User: The target is a type II toxin-antitoxin system VapC family toxin from Planctomycetota, and the binder is a small helical protein.
Target sequence: MIMVVDMSVVLAWYFEEAQTSKALGVLKLIGKNGVLVPELWWCELENGILMGERRARKTPTDSAAFLKLVRALPIETDQTPRRQISDRILDLGRQHQLTAYDATYLELAIRETVPLATFDEALRRSARAMGVSVMPTAG
Starting binder sequence: MTIKEMRELYREGAFDSAGEAFDSLVEKGVDKQSAAHFAFFYSIGSKELEDDFFEFLEELREEKERQ

A model of the two together, with the target as the first chain:
Amino acid sequence: MIMVVDMSVVLAWYFEEAQTSKALGVLKLIGKNGVLVPELWWCELENGILMGERRARKTPTDSAAFLKLVRALPIETDQTPRRQISDRILDLGRQHQLTAYDATYLELAIRETVPLATFDEALRRSARAMGVSVMPTAG
Amino acid sequence: MTIKEMRELYREGAFDSAGEAFDSLVEKGVDKQSAAHFAFFYSIGSKELEDDFFEFLEELREEKERQ
């Protein structure tokens, strides 16, 4: 079963941040079923890469290698035009006090009826309130 | 390349980077998805999660071989 993964999980892998063991759990699930992401996800990835370079945490060579690894994972990008989902994104953002970025992930998981992987507690609570399975689960 | 051989490379710290790990495994015939998972785990470097990861990696490769 495919799942939606937000960028916080992927960047935890790259920057070796807190929650590394939880990120491994999500990486394992990606391997079995693949990942569905909104177009915004790629922009967030690119931004995370640029910030890592600007803060001297990573080199451009590190970034190229990281992109190669990410592109080797089974990642599918949602092709739904933004104009078709905009009202739902705004409604979810208002309802759950989410940014439009977080609401985009939630809307996708709801529409496709798939789990959502995120470390963001507000997004996790909102997803559960909407009947969306959230990954990783508490052990 | 066998799971056992990959595990040995992990334990000895054979690679200077995740990118090198990925490229080396692909060159030795490992499929790109498995190599990417290995490279991500290699960058984490956990001893506590090693058994869990290599069990997963073995399952992943067995699943792909049946397809």
The structures and binding effects discussed here are all computed estimates, and only experiments could confirm them.

User: Take Ala36Trp + Leu49Gln + Phe56Tyr. In the parent sequence, Ala36 on helix 3 rests against target Leu69. On helix 4, Leu49 touches target Ser21 and Leu24, and Phe56 covers target Lys28 and Gly31. Does this design make the binder stick better?

Reply: No, it is predicted to make binding much worse, so the parent sequence stays. The model gives no dependable placement for the new side chains, so their contacts can't be read. A likely factor is the bulk of Trp where a small Ala sat, along with a polar Gln replacing a greasy Leu, but the three replacements can't be separated.

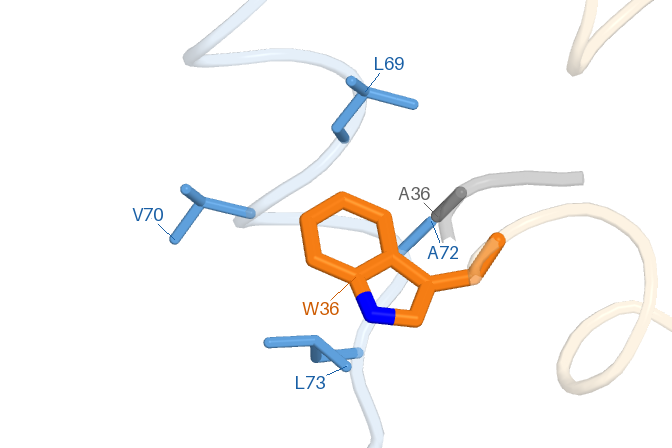
Close-up of Ala36Trp, with the old side chain in gray, the new one in orange and target residues Leu69, Val70, Ala72 and Leu73 in blue. In every panel, a dashed line is a polar contact in that particular model; the discussion ignores those that don't recur across predictions.

User: What would you expect His37Asn + Ser43Val + Leu60Met to do to the strength of binding? His37 lies against target Leu27 and Leu73, Ser43 only grazes target Glu16, and Leu60 on helix 4 sits on target Gly31.

Reply: Probably weaken it, by the predictions, so the parent sequence is kept. Asn37 has only faint contact with Leu27 and Leu73, while Val43 now rests on Glu16 and Met60 still covers Gly31. Binder Glu59 also gains a salt bridge with target Lys32, which evidently doesn't rescue the design. The smaller, polar Asn beside two leucines may be part of the cost.

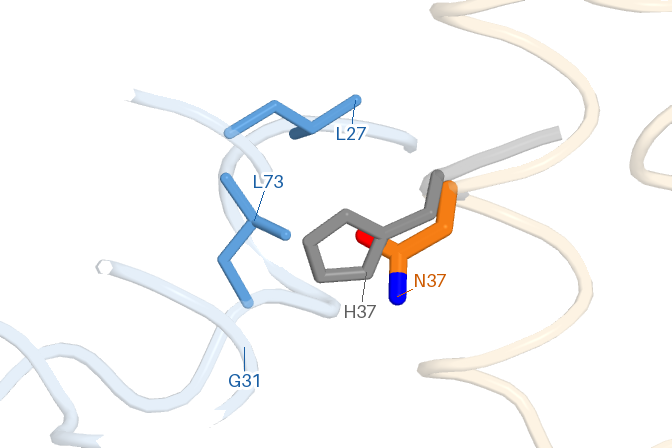
Close-up of His37Asn with target residues Leu27, Gly31 and Leu73.

User: Describe the binding consequence of Ile44Met. Ile44, on helix 3, packs against target Thr20.

Reply: Improvement, as predicted, and this design becomes the parent sequence. Met44 reaches target Trp13 and Leu24 instead of Thr20. Glu59 gains a salt bridge with target Lys32, though binder Leu49 lets go of Leu24. Since this is a single replacement, the gain belongs to it. Met's longer, flexible, nonpolar chain probably suits these greasy neighbours better.

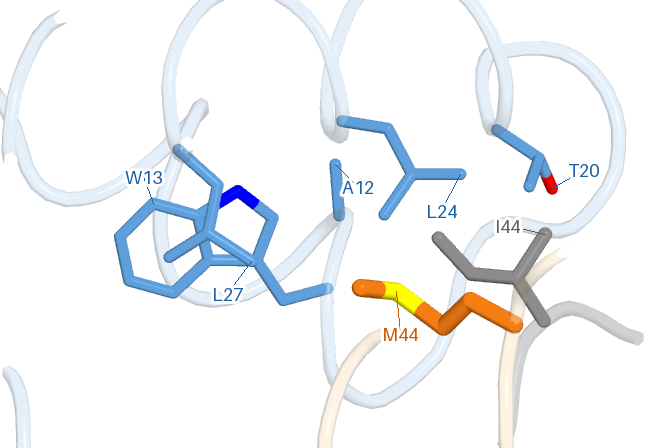
Close-up of Ile44Met with target residues Ala12, Trp13, Thr20, Leu24 and Leu27.

User: Gain, loss or no change from Phe40Met? Phe40 is in the middle of helix 3, surrounded by target Trp13, Leu27, Phe66, Leu69 and Leu73.

Reply: Loss, according to the predictions, and the parent sequence stands. Met40 keeps Trp13, Leu27, Leu69 and Leu73 but gives up Phe66. Binder Leu49 picks up Ser21 and Leu24, without making up the difference. Losing an aromatic partner for Phe66 may matter, though that is only an inference.

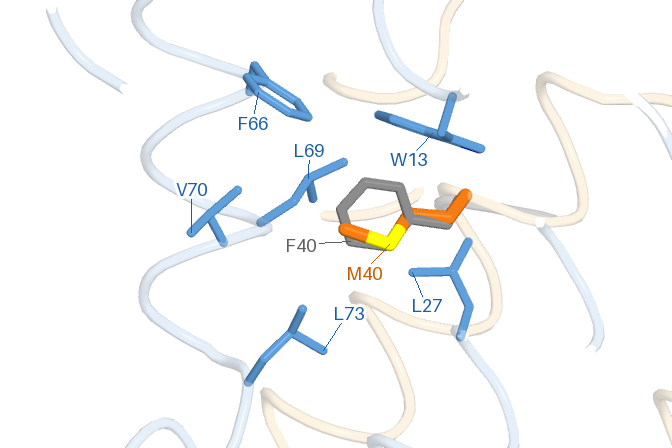
Close-up of Phe40Met with target residues Trp13, Leu27, Phe66, Leu69, Val70 and Leu73.

User: Stronger or weaker: which word fits Ala36Leu + Phe40Glu + Met44Ile? Ala36 touches target Leu69, Phe40 fills the greasy pocket just described, and Met44 meets target Trp13 and Leu24.

Reply: Weaker, and by a wide margin in the modelling, so the parent sequence remains. The predicted complex is too uncertain to assign new contacts. Glu40 would bring a negative charge into a nonpolar pocket, a plausible reason for much of the damage, but the design doesn't isolate it.

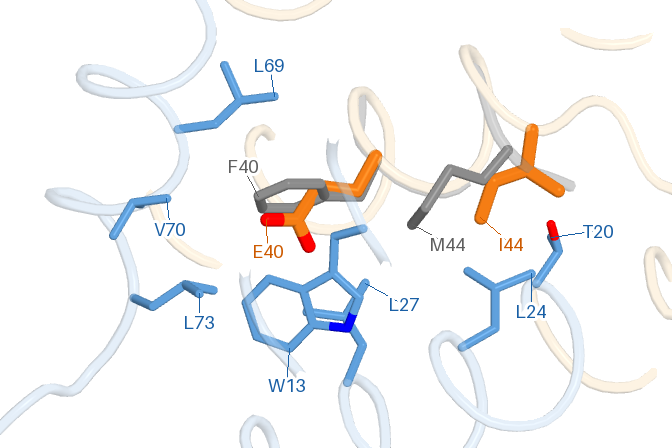
Close-up of Phe40Glu and Met44Ile, laid onto the earlier design's pose, with target residues Trp13, Thr20, Leu24, Leu27, Leu69, Val70 and Leu73.

User: Now Ala36Leu alone, with Ala36 again starting out against target Leu69. Does it improve binding?

Reply: No, it is predicted to make binding much worse, and the parent sequence is unchanged. Leu36 actually touches more of the target, adding Ala72 and Leu73 to Leu69, and His37 gains a hydrogen bond to the backbone of Leu27. But binder Phe22 loses Lys68 and Ala72, and Gln33 loses Pro74. The larger side chain probably crowds its neighbours out of place.

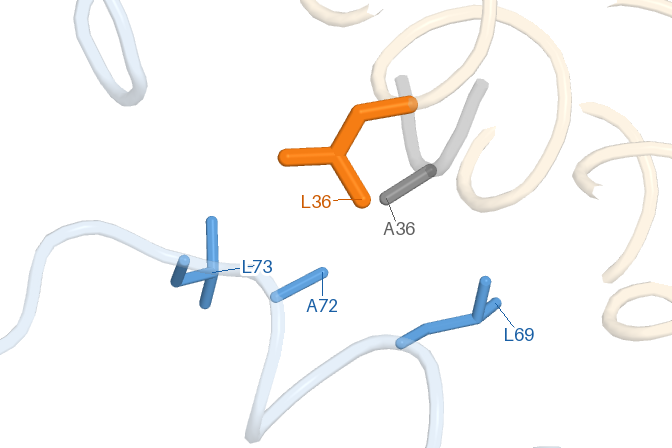
Close-up of Ala36Leu with target residues Leu69, Ala72 and Leu73.

User: What should Phe40Arg do to binding strength? Phe40 still packs among target Trp13, Leu27, Phe66, Leu69 and Leu73.

Reply: Probably weaken it severely, so the parent sequence is retained. No trustworthy position emerges for Arg40. The simplest inference is that a positive charge is a poor fit for a pocket lined with nonpolar side chains.

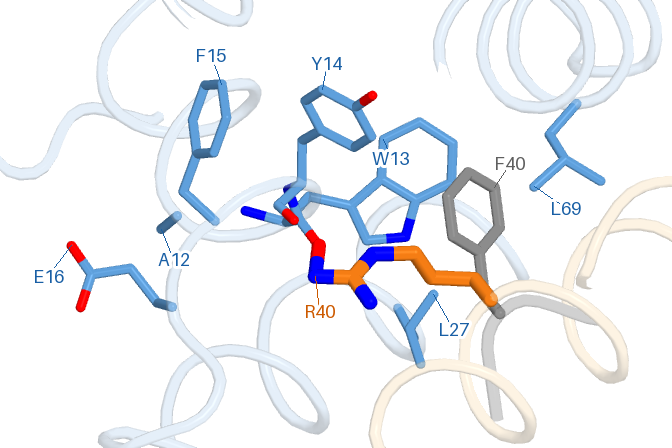
Close-up of Phe40Arg with target residues Ala12, Trp13, Tyr14, Phe15, Glu16, Leu27 and Leu69.

User: A verdict on the consequence of Glu12Ala + Phe40Leu + Ser43Leu? Glu12 on helix 1 and Ser43 on helix 3 have no steady contact with the target, while Phe40 fills its usual pocket.

Reply: Improvement, in the predictions, and all three replacements are carried into the new parent sequence. Leu40 keeps every one of Phe40's partners, and Leu43 now packs on target Tyr14. Ala12 still touches nothing steadily. Leu49 adds Thr20 and Ser21, and His37 bonds to the backbone of Leu27. New nonpolar contact at Tyr14 is a reasonable explanation, but credit can't be divided among the three.

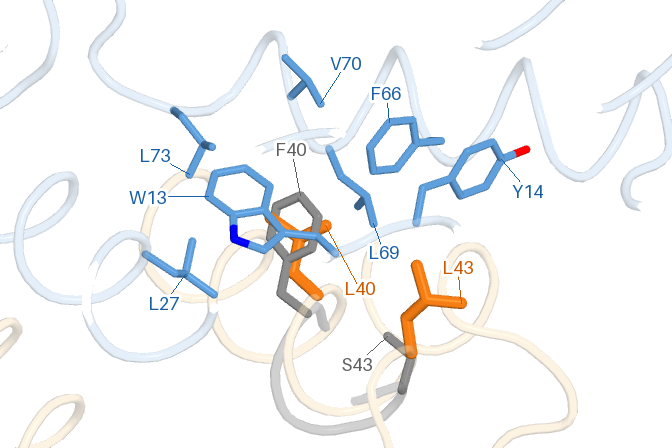
Close-up of Phe40Leu and Ser43Leu with target residues Trp13, Tyr14, Leu27, Phe66, Leu69, Val70 and Leu73.

User: Gain, loss or no change from Met44Val + Phe56Trp? Met44 rests on target Trp13, and Phe56 lies over target Lys28, Gly31 and Lys32.

Reply: Loss, and a large one by prediction, so the parent sequence holds. Val44 no longer packs on Trp13 and only brushes Thr20 and Ala23. Trp56 keeps Lys28 and Gly31 but drops Lys32. Val is probably too short to replace Met's reach, although the share due to Trp56 is unknown.

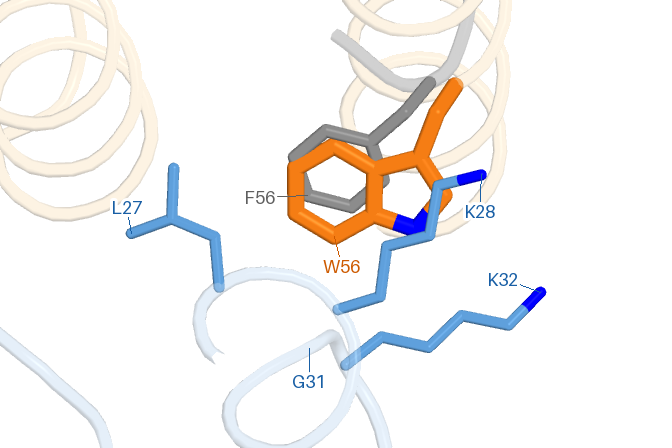
Close-up of Phe56Trp with target residues Leu27, Lys28, Gly31 and Lys32.

User: Which word suits Phe22Lys + Ala36Gln + Asp52Phe, stronger or weaker? Phe22 on helix 2 covers target Lys68, Leu69 and Ala72, Ala36 sits on Leu69, and Asp52 on helix 4 forms a salt bridge with target Lys28.

Reply: Weaker, with a large predicted drop, and the parent sequence stays in place. The model is unsure how this variant sits, so there are no new contacts to trust. Charge offers a likely reason: Lys22 would come near the target's own Lys68, and Phe52 can't pair with Lys28. Which replacement hurts most remains open.

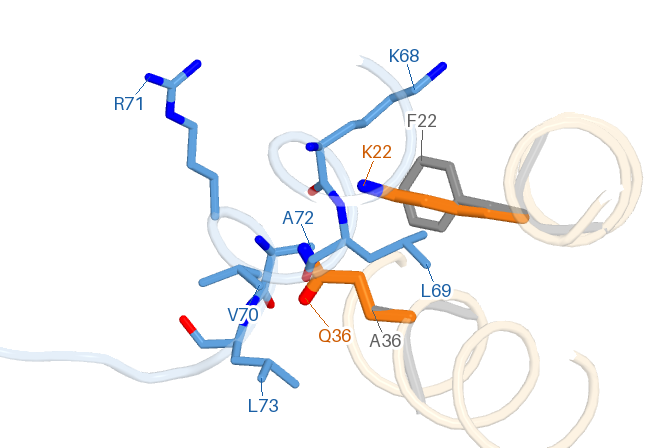
Close-up of Ala36Gln and Phe22Lys, laid onto the earlier design's pose, with target residues Lys68, Leu69, Val70, Arg71, Ala72 and Leu73.

User: Does Ala39Glu + Phe53Trp + Phe56Asp make the binder hold better? Ala39 touches target Leu69, Phe53 touches target Leu24, and Phe56 covers Lys28, Gly31 and Lys32.

Reply: No, binding is predicted to become much worse, and the parent sequence survives. Again the new side chains have no reliable location. Two nonpolar residues become negatively charged, which probably costs greasy contact. Asp56 might have been hoped to attract the nearby lysines, but any such benefit doesn't show in the outcome.

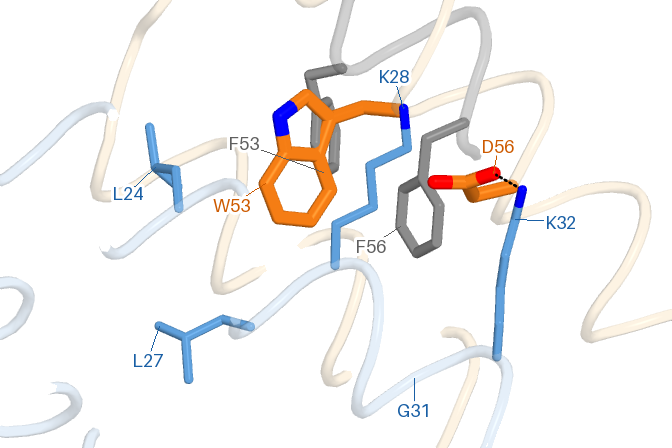
Close-up of Phe56Asp and Phe53Trp with target residues Leu24, Leu27, Lys28, Gly31 and Lys32.

User: What do you expect from His37Leu + Leu43Phe + Leu49Lys? His37 packs on target Leu27 and Leu73 and bonds to Leu27's backbone, Leu43 meets Tyr14, and Leu49 touches Thr20, Ser21 and Leu24.

Reply: Probably weaker binding, so the parent sequence is kept. Leu37 keeps Leu27 and Leu73 and adds Gly31. Phe43, however, leaves Tyr14 and merely skims Glu16, while Lys49 retains only Leu24. The lost contacts at 43 and 49 are the likelier trouble, but the combination can't prove it.

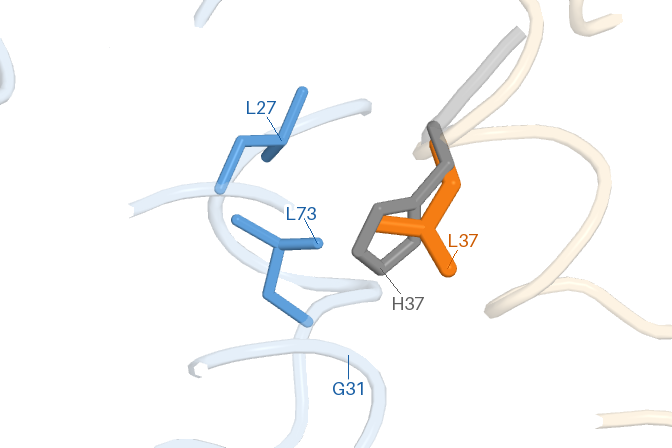
Close-up of His37Leu with target residues Leu27, Gly31 and Leu73.

User: What follows from Lys32Phe + Leu40Phe? Lys32 on helix 3 has only slight contact with target Ala72, and Leu40 packs on Trp13, Leu27, Phe66, Leu69 and Leu73.

Reply: Decline, and a steep one in the predictions, leaving the parent sequence as it was. Phe40 keeps all of Leu40's partners and adds Val70, and Phe32 still only grazes Ala72. Elsewhere, His37 loses its bond to Leu27's backbone and Leu49 loses Thr20. Those losses look too modest to explain the size of the drop.

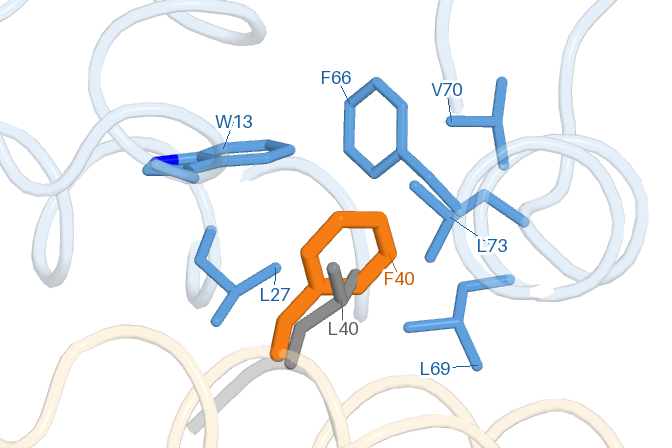
Close-up of Leu40Phe with target residues Trp13, Leu27, Phe66, Leu69, Val70 and Leu73.

User: Gain, loss or no change from Gln33Leu + His37Leu? Gln33 packs on target Pro74 and bonds to the backbone of Gly31. His37 packs on Leu27 and Leu73 and bonds to Leu27's backbone.

Reply: Gain, as modelled, and this pair enters the parent sequence. Leu33 packs on Gly31 and Leu73, Leu37 on Leu27 and Gly31, and binder Leu43 adds Phe66. The price is both hydrogen bonds, plus some contact from Phe56 and Leu60. Nonpolar side chains probably suit this leucine-rich edge better, though the two replacements share the credit.

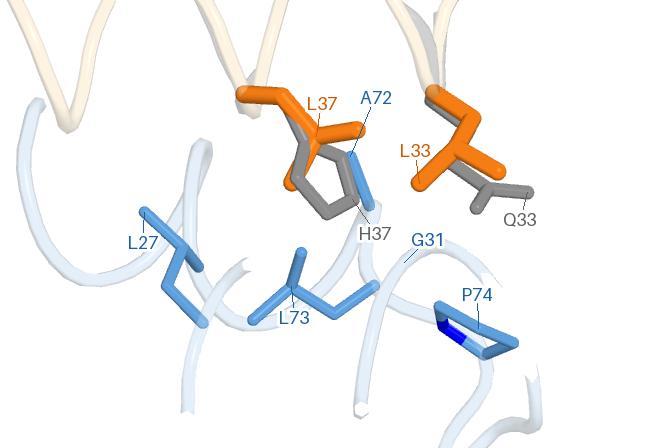
Close-up of Gln33Leu and His37Leu with target residues Leu27, Gly31, Ala72, Leu73 and Pro74.

User: Stronger or weaker for Lys32Arg + Leu43Pro + Glu63Gln? Lys32 barely meets target Ala72, Leu43 packs on Tyr14 and Phe66, and Glu63 on helix 4 lightly touches target Lys32.

Reply: Weaker, by prediction, so the parent sequence is not replaced. Pro43 swaps Tyr14 and Phe66 for Glu16, and Met44 and Leu49 each lose a contact. Arg32 and Gln63 still touch the target only lightly. Proline generally disturbs helices, so Leu43Pro is a natural suspect, though not an isolated one.

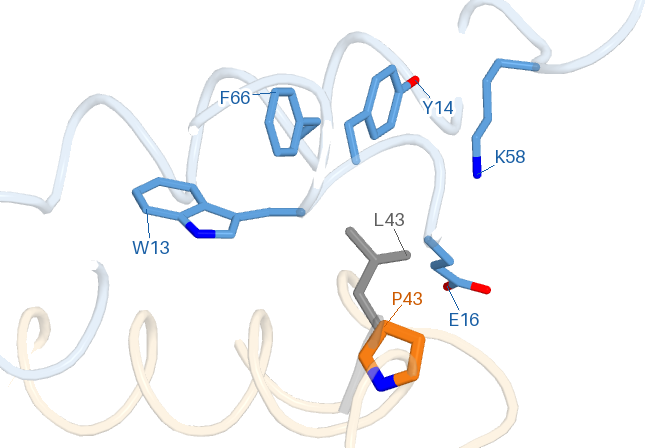
Close-up of Leu43Pro with target residues Trp13, Tyr14, Glu16, Lys58 and Phe66.

User: Does Leu49Ile help the binder stick? Leu49 packs on target Thr20, Ser21 and Leu24.

Reply: No, it is predicted to make binding much worse, and the parent sequence stays. Ile49 keeps Ser21 and Leu24 but loses Thr20, and Met44 loses Ala23. Ile is as greasy as Leu but shaped differently, so fit may be the issue. The visible changes are small beside the predicted loss.

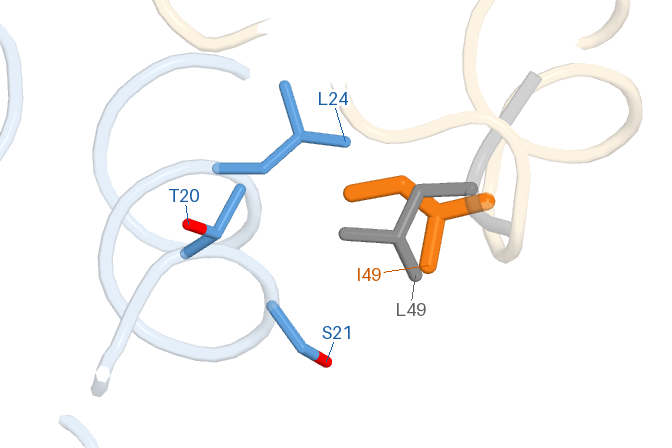
Close-up of Leu49Ile with target residues Thr20, Ser21 and Leu24.

User: Which design stands as the overall best?

Reply: The one completed by Gln33Leu + His37Leu, which also carries Glu12Ala, Phe40Leu, Ser43Leu and Ile44Met. It is predicted to bind far more strongly than the starting sequence.
Best binder sequence: MTIKEMRELYRAGAFDSAGEAFDSLVEKGVDKLSAALFALFYLMGSKELEDDFFEFLEELREEKERQ

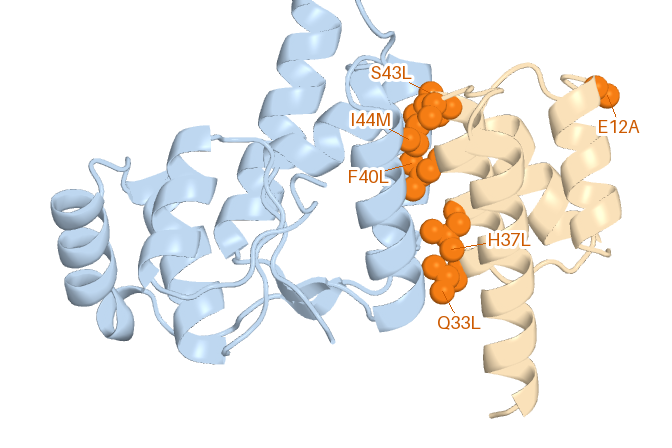
The whole final complex, with the target in pale blue, the binder in pale orange and the side chains that differ from the start as orange spheres.

User: So what does this target want from a binder?

Reply: The predictions favor a greasy helix 3. Position 40 needs a nonpolar side chain among Trp13, Leu27, Phe66, Leu69 and Leu73: Arg fails alone, and Leu serves in the best design, although it arrived with other replacements. Position 44 favors Met, whose benefit over Ile was seen alone. Leu suits 33, 37 and 43 in the best design, but none of these was tested singly. Position 36 should stay Ala, since even Leu alone is costly there.

On helix 4, keep Leu49, because Ile alone is predicted to hurt badly. Phe56 is also best left in place: Tyr, Trp and Asp all appear in losing designs, always with other replacements. Keeping Asp52 opposite Lys28, and Asp23 opposite Lys68 on helix 2, preserves two salt bridges, though neither was tested alone. Phe22 likewise seems worth keeping over Lys68, Leu69 and Ala72.

Avoid charge in the greasy pocket, bulk at position 36 and proline within helix 3. Don't judge a design by the extent of its contacts alone: Ala36Leu touches more of the target and is still predicted to bind much worse.